# Nanobody variants against a DUF4314 protein

The target was a DUF4314 domain-containing protein from Eubacteriales, and the sequence used may be one domain of it.

Target sequence: MNANQWNYRVQYARDHYPPGTRVRLLNMPDDPQPIPPGTTGTVLAVDDAGQLLMNWDNGRALSLLPGTDSFEVISRPKAKDVQRHKGEAR

Starting nanobody: EVQLVESGGGLVQPGRSLTLSCAASGFTVSTYVMGWYRQAPGKQRELVAAIGGGDIRYADSVKGRFTISRDNAKNSIYLQMNSLRPEDTALYYCAALRPESDGAEVYWGQGTQVTVSS

The site spanned target strand residues G20, R22, T42, L44 and N55, loop residues such as P19 and A61, and helical Q11 and R14. Numbering is sequential along each chain and follows no antibody scheme. All structures and binding outcomes here were computed, not measured. Each variant was made by mutating the incumbent, the best nanobody up to that point.

## 1. G52L

Binder G52, in CDR2, only grazed target N55. The G52L mutation was predicted to spare affinity, and the starting design remained the incumbent. Leucine engaged N55 no better, while other binder contacts rearranged around target L44 and A45. The added bulk apparently found little to pack against.

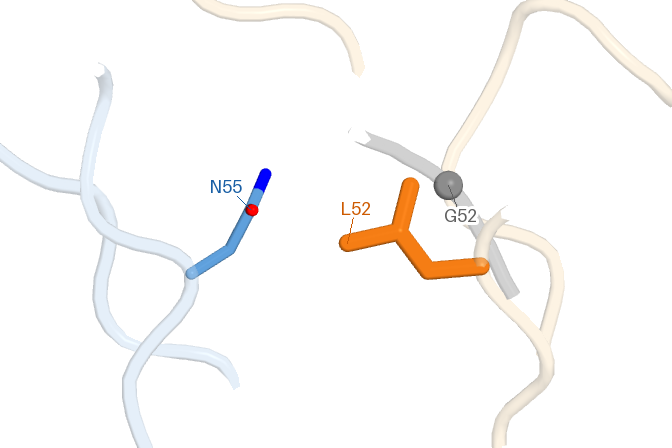
G52L beside target N55, with the old side chain gray, the new one orange and target residues blue. Throughout, dashed lines are the polar contacts of just the one model drawn; the discussion ignores those that don't recur across predictions.

## 2. V106Q

Binder V106, in CDR3, shared a backbone-to-backbone hydrogen bond with target K80. Incorporating V106Q was expected to leave affinity about the same, so the incumbent stayed. The variant could not be placed reliably on the target, leaving the glutamine's contacts unknown.

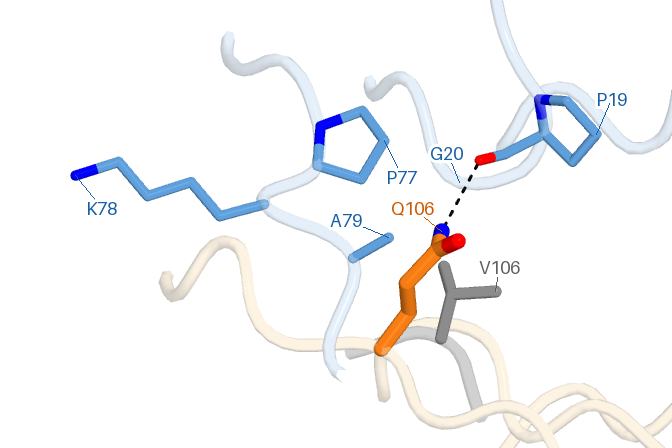
V106Q with target P19, G20, P77, K78 and A79.

## 3. V106L

Leucine replaced the same valine, whose backbone bonded to target K80. The V106L variant showed modelled binding on par with the incumbent and was not kept. Leucine packed against target P19, retained the K80 bond and added a backbone bond to target K78. These extra contacts brought no evident advantage.

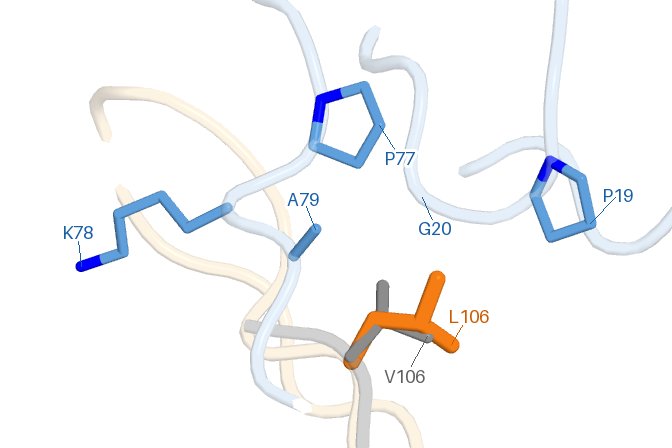
V106L with target P19, G20, P77, K78 and A79.

## 4. V33T+P99V

Binder V33, in CDR1, lightly brushed target L44 and N55, while P99, in CDR3, rested against target R22. For predicted binding, V33T+P99V was beneficial, and this variant became the incumbent.

T33 hydrogen-bonded to target N55, and V99 kept the R22 packing. Binder A104 and E105 gained packing with target R22 and K78, respectively, while binder Y37 and L97 lost theirs with target L44 and P19. Threonine offers a hydroxyl in a valine-like shape, which plausibly suited the asparagine's amide, but the gain could not be assigned to either mutation alone.

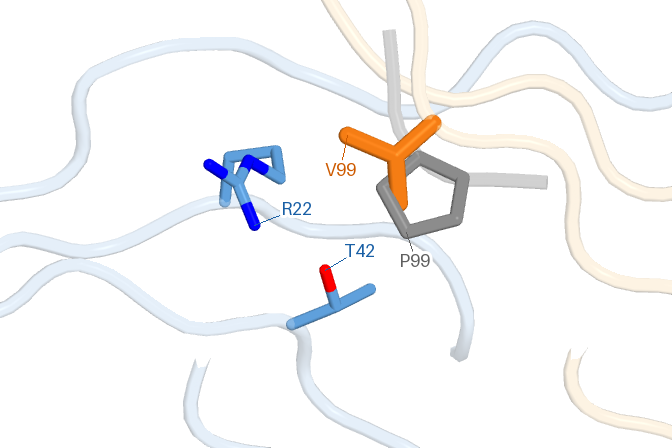
P99V with target R22 and T42.

## 5. A104L

Binder A104, in CDR3, lay against target G20 and R22 and shared a backbone hydrogen bond with target K78. The prediction for A104L was strongly affinity-reducing, and the incumbent stood. No dependable bound structure emerged. Leucine may have been too large for a spot where alanine let the two backbones approach closely.

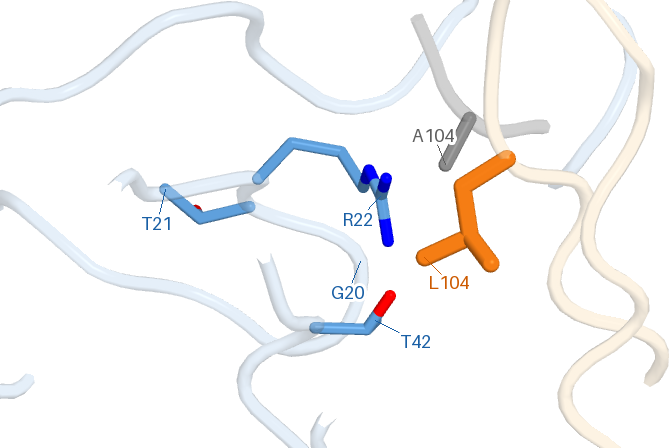
A104L with target G20, T21, R22 and T42.

## 6. R57Y+V99P

Binder R57, in CDR2, packed against target L44 and A61 and hydrogen-bonded to the backbones of target M54 and A61. Binder V99 contacted target R22. The R57Y+V99P mutations were predicted to compromise affinity and were dropped. The binding geometry was uncertain, and the cost could have come from the rigid tyrosine ring, the restored proline or both.

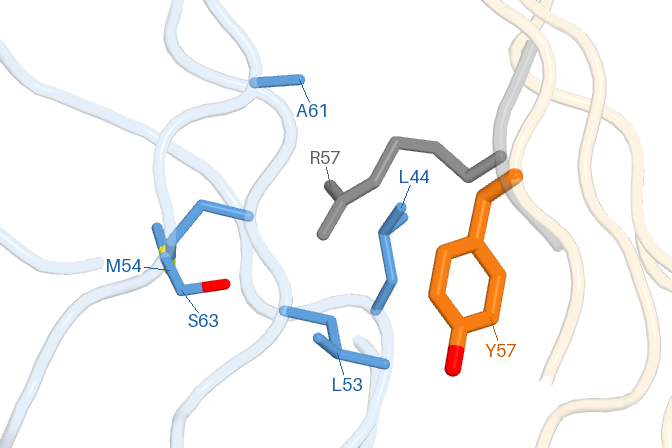
R57Y with target L44, L53, M54, A61 and S63.

## 7. R57V

Binder R57, with its packing and its hydrogen bonds to target M54 and A61, was next changed alone. Incorporating R57V boosted computed affinity, giving a new incumbent.

Valine gave up those bonds but still packed against target L44. In the binder framework, Y37 traded packing on target P19 for L44 and L47 reached target L53, although E46 came near the like-charged target D48. A compact hydrophobic side chain probably let the binder settle around L44, outweighing the lost polar contacts.

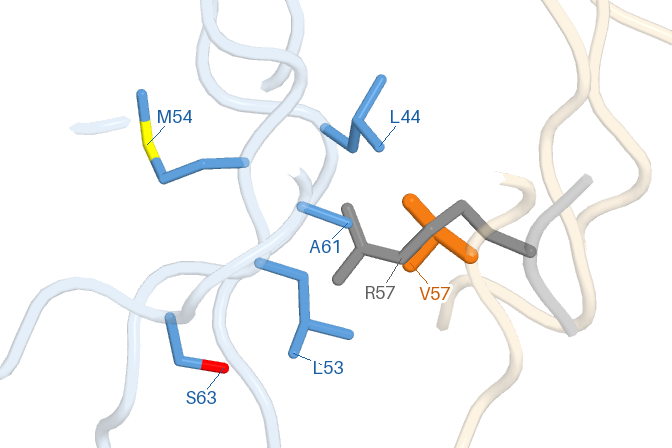
R57V with target L44, L53, M54, A61 and S63.

## 8. E105K

Binder E105, in CDR3, leaned on target K78. The E105K variant was predicted to bind far more weakly than the incumbent and was discarded. It had no trustworthy placement, but reversing the charge beside target K78 and K80 could have turned attraction into repulsion.

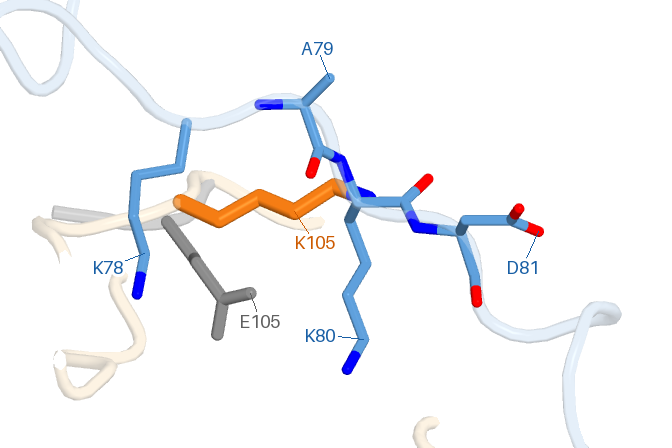
E105K laid onto the earlier design's pose, with target K78, A79, K80 and D81.

## 9. T33S+G54M

Binder T33 hydrogen-bonded to target N55, and G54, in CDR2, skimmed target G59. For modelled binding, T33S+G54M was highly detrimental, and neither mutation was kept.

Serine preserved the N55 bond, and methionine hardly engaged G59. Binder D55 gained contacts with target R60 and A61, while framework Q44 lost its packing against target R14. Losing threonine's methyl group or glycine's backbone freedom might have mattered, but the contacts did not settle the cause.

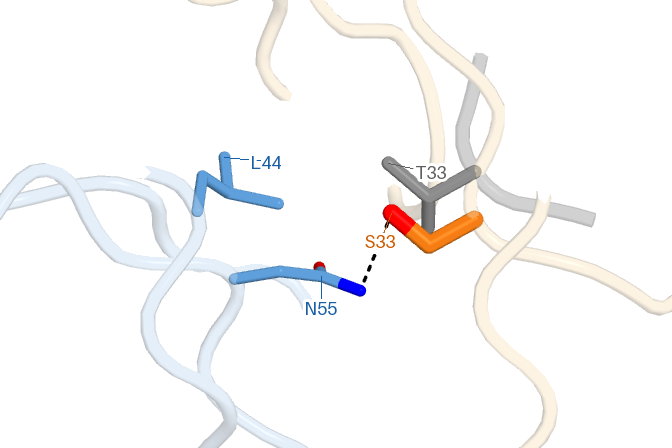
T33S with target L44 and N55.

## 10. G103D

Binder G103, in CDR3, made only glancing contact with target R22, S75 and K78. G103D was computed to be affinity-enhancing and was carried into the incumbent.

The aspartate itself only brushed R22 and S75, but the binder shifted. Its S101 backbone bonded to target R22, and its D102 packed against target I74 and made a backbone hydrogen bond to S75. Target K78 lost its salt bridges with binder E100 and D102 and its backbone bond with binder A104. The benefit seemed indirect, perhaps because replacing a flexible glycine favored a better-fitting loop shape.

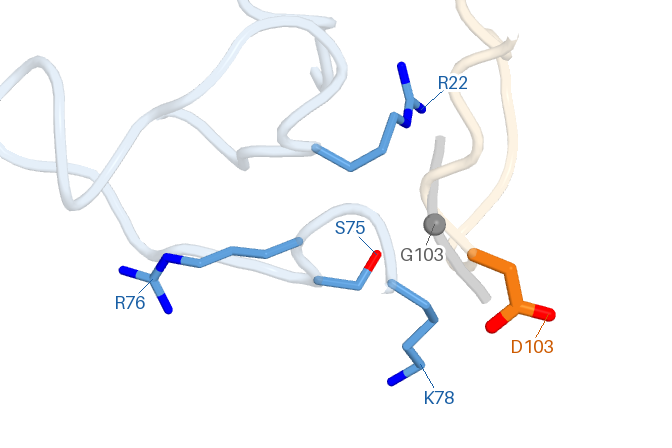
G103D with target R22, S75, R76 and K78.

## 11. V57R

Binder V57, seated against target L44, was returned to arginine. The V57R mutation severely compromised predicted affinity, so valine stayed. Arginine hydrogen-bonded to target N55 and the M54 backbone and packed against target A61, but binder Y37, L47 and A50 all lost their packing on L44. As the earlier R57V result suggested, that hydrophobic cluster appeared to be worth more than added hydrogen bonds.

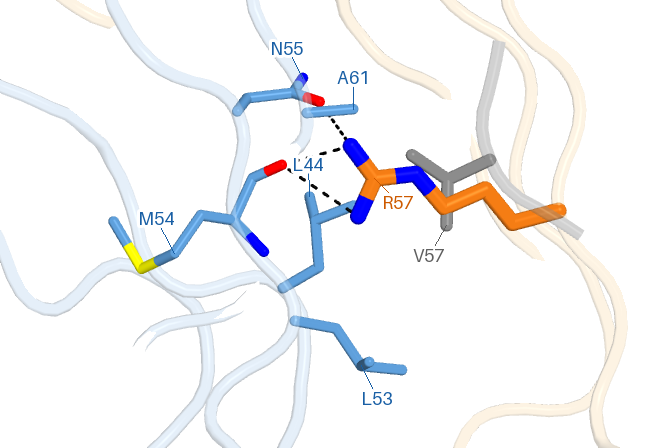
V57R with target L44, L53, M54, N55 and A61.

## 12. V99P+S101G

In CDR3, binder V99 sat at the fringe of target R22, T42, N55 and D57, and the binder's S101 backbone bonded to R22. Incorporating V99P+S101G was expected to reduce affinity, and the incumbent was retained.

Proline packed against R22, whereas glycine scarcely reached it. Despite some contacts gained elsewhere, binder L47 and A50 came off target L44, and binder D55 lost its backbone bond with target G59. Both mutations alter backbone flexibility, so either could have unsettled the fit.

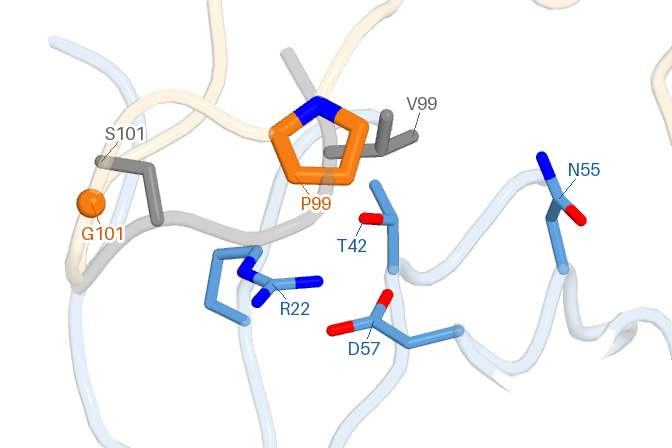
V99P+S101G with target R22, T42, N55 and D57.

## 13. S101G

Binder S101, bonded through its backbone to target R22, was now mutated alone. The S101G variant showed weaker predicted binding than the incumbent and was set aside. Glycine kept the R22 bond, so the contacts did not explain the loss, though a more mobile loop might. S101G could thus have accounted for the preceding result without any harm from proline.

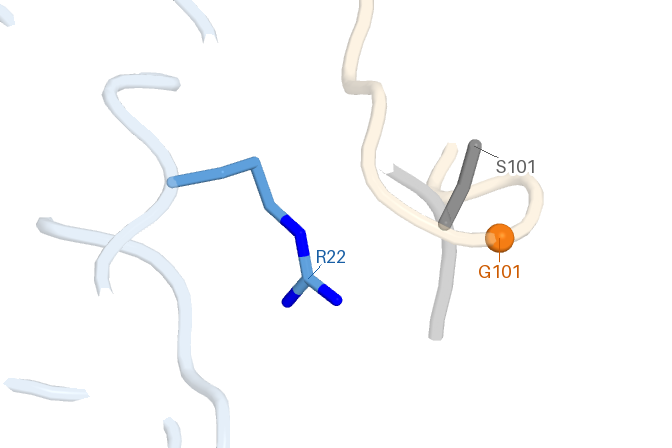
S101G with target R22.

## 14. V57E

Glutamate replaced binder V57, a packing partner of target L44. For computed binding, V57E was sharply detrimental, and it was not adopted. Glutamate only grazed target A61. Binder A50 lost L44 and binder D55 lost its bond to target G59, although binder A104 regained its backbone bond with target K78. With arginine also disfavored, long side chains of either charge seemed ill suited to this hydrophobic patch.

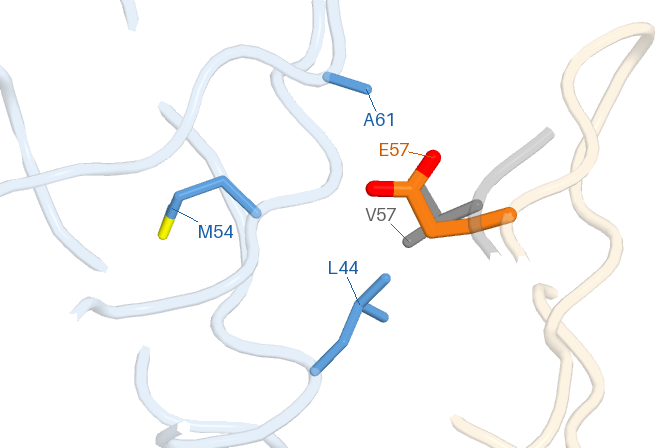
V57E with target L44, M54 and A61.

## 15. V106K

By now, binder V106 packed against target G20 and P77, and its backbone bonded to target D81. The prediction marked V106K as strongly affinity-reducing, and the incumbent held. Lysine found no lasting contact, and the binder adopted a different pose. Glutamine and leucine had been tolerated, albeit in the starting design, so positive charge near target K78 and K80 was a plausible cause.

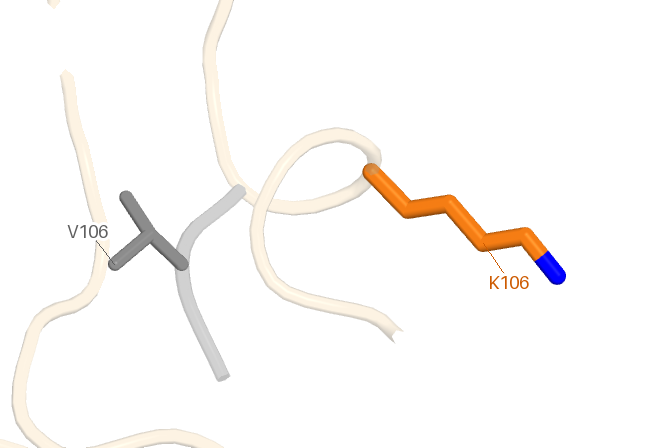
V106K with the old binder laid onto the new pose and no target residue close enough to draw.

## 16. E100G

Binder E100, in CDR3, packed against target D57 and bonded to it through its own backbone. The E100G mutation was predicted to compromise affinity greatly and was rejected. Glycine lost both contacts and merely skimmed target R22. Removing the side chain probably cost packing and loosened the loop.

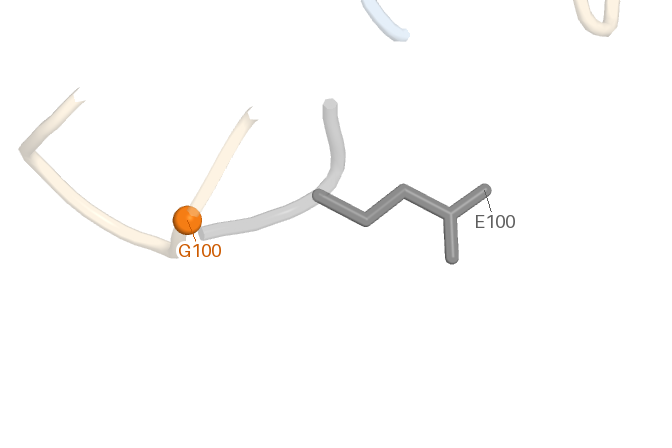
E100G with the old binder laid onto the new pose and no target residue close enough to draw.

## The final design and what the predictions favored

The best design carried V33T+R57V+P99V+G103D. Its predicted binding was far better than that of the start, and its interface was modelled with moderate confidence.

Final sequence: EVQLVESGGGLVQPGRSLTLSCAASGFTVSTYTMGWYRQAPGKQRELVAAIGGGDIVYADSVKGRFTISRDNAKNSIYLQMNSLRPEDTALYYCAALRVESDDAEVYWGQGTQVTVSS

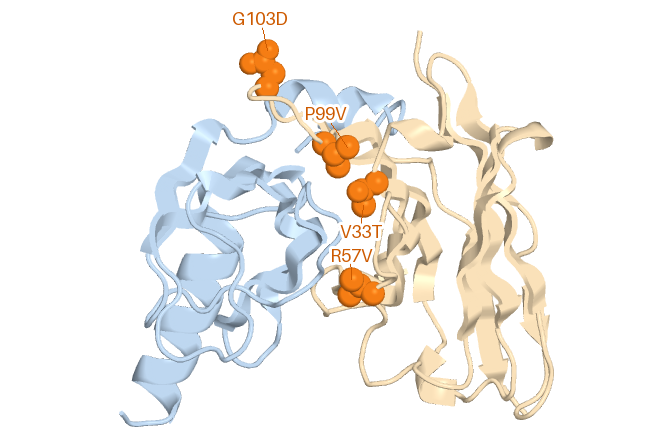
The whole final complex, with the target pale blue, the binder pale orange and side chains that differ from the start as orange spheres.

The predictions favored hydrophobic cover for target L44, supplied by binder Y37, L47, A50, V57 and L97, with Y37, L97 and W108 also covering target P19. At binder position 57, compact valine did better than arginine or glutamate. Around this core, the polar side chains of binder T33 and Q44 bonded to target N55 and Q11, respectively, although T33 was introduced only alongside V99 and the framework was never varied.

CDR3 made its hydrogen bonds through its backbone, to target R22, T42, D57, S75 and D81, so its shape probably mattered. The favored loop had aspartate at 103, a small alanine at 104, glutamate at 105 and an uncharged residue such as valine at 106. The predictions argued against glycine at binder positions 100 and 101, bulk at 104, lysine at 105 or 106, and trading the packing around target L44 for extra hydrogen bonds.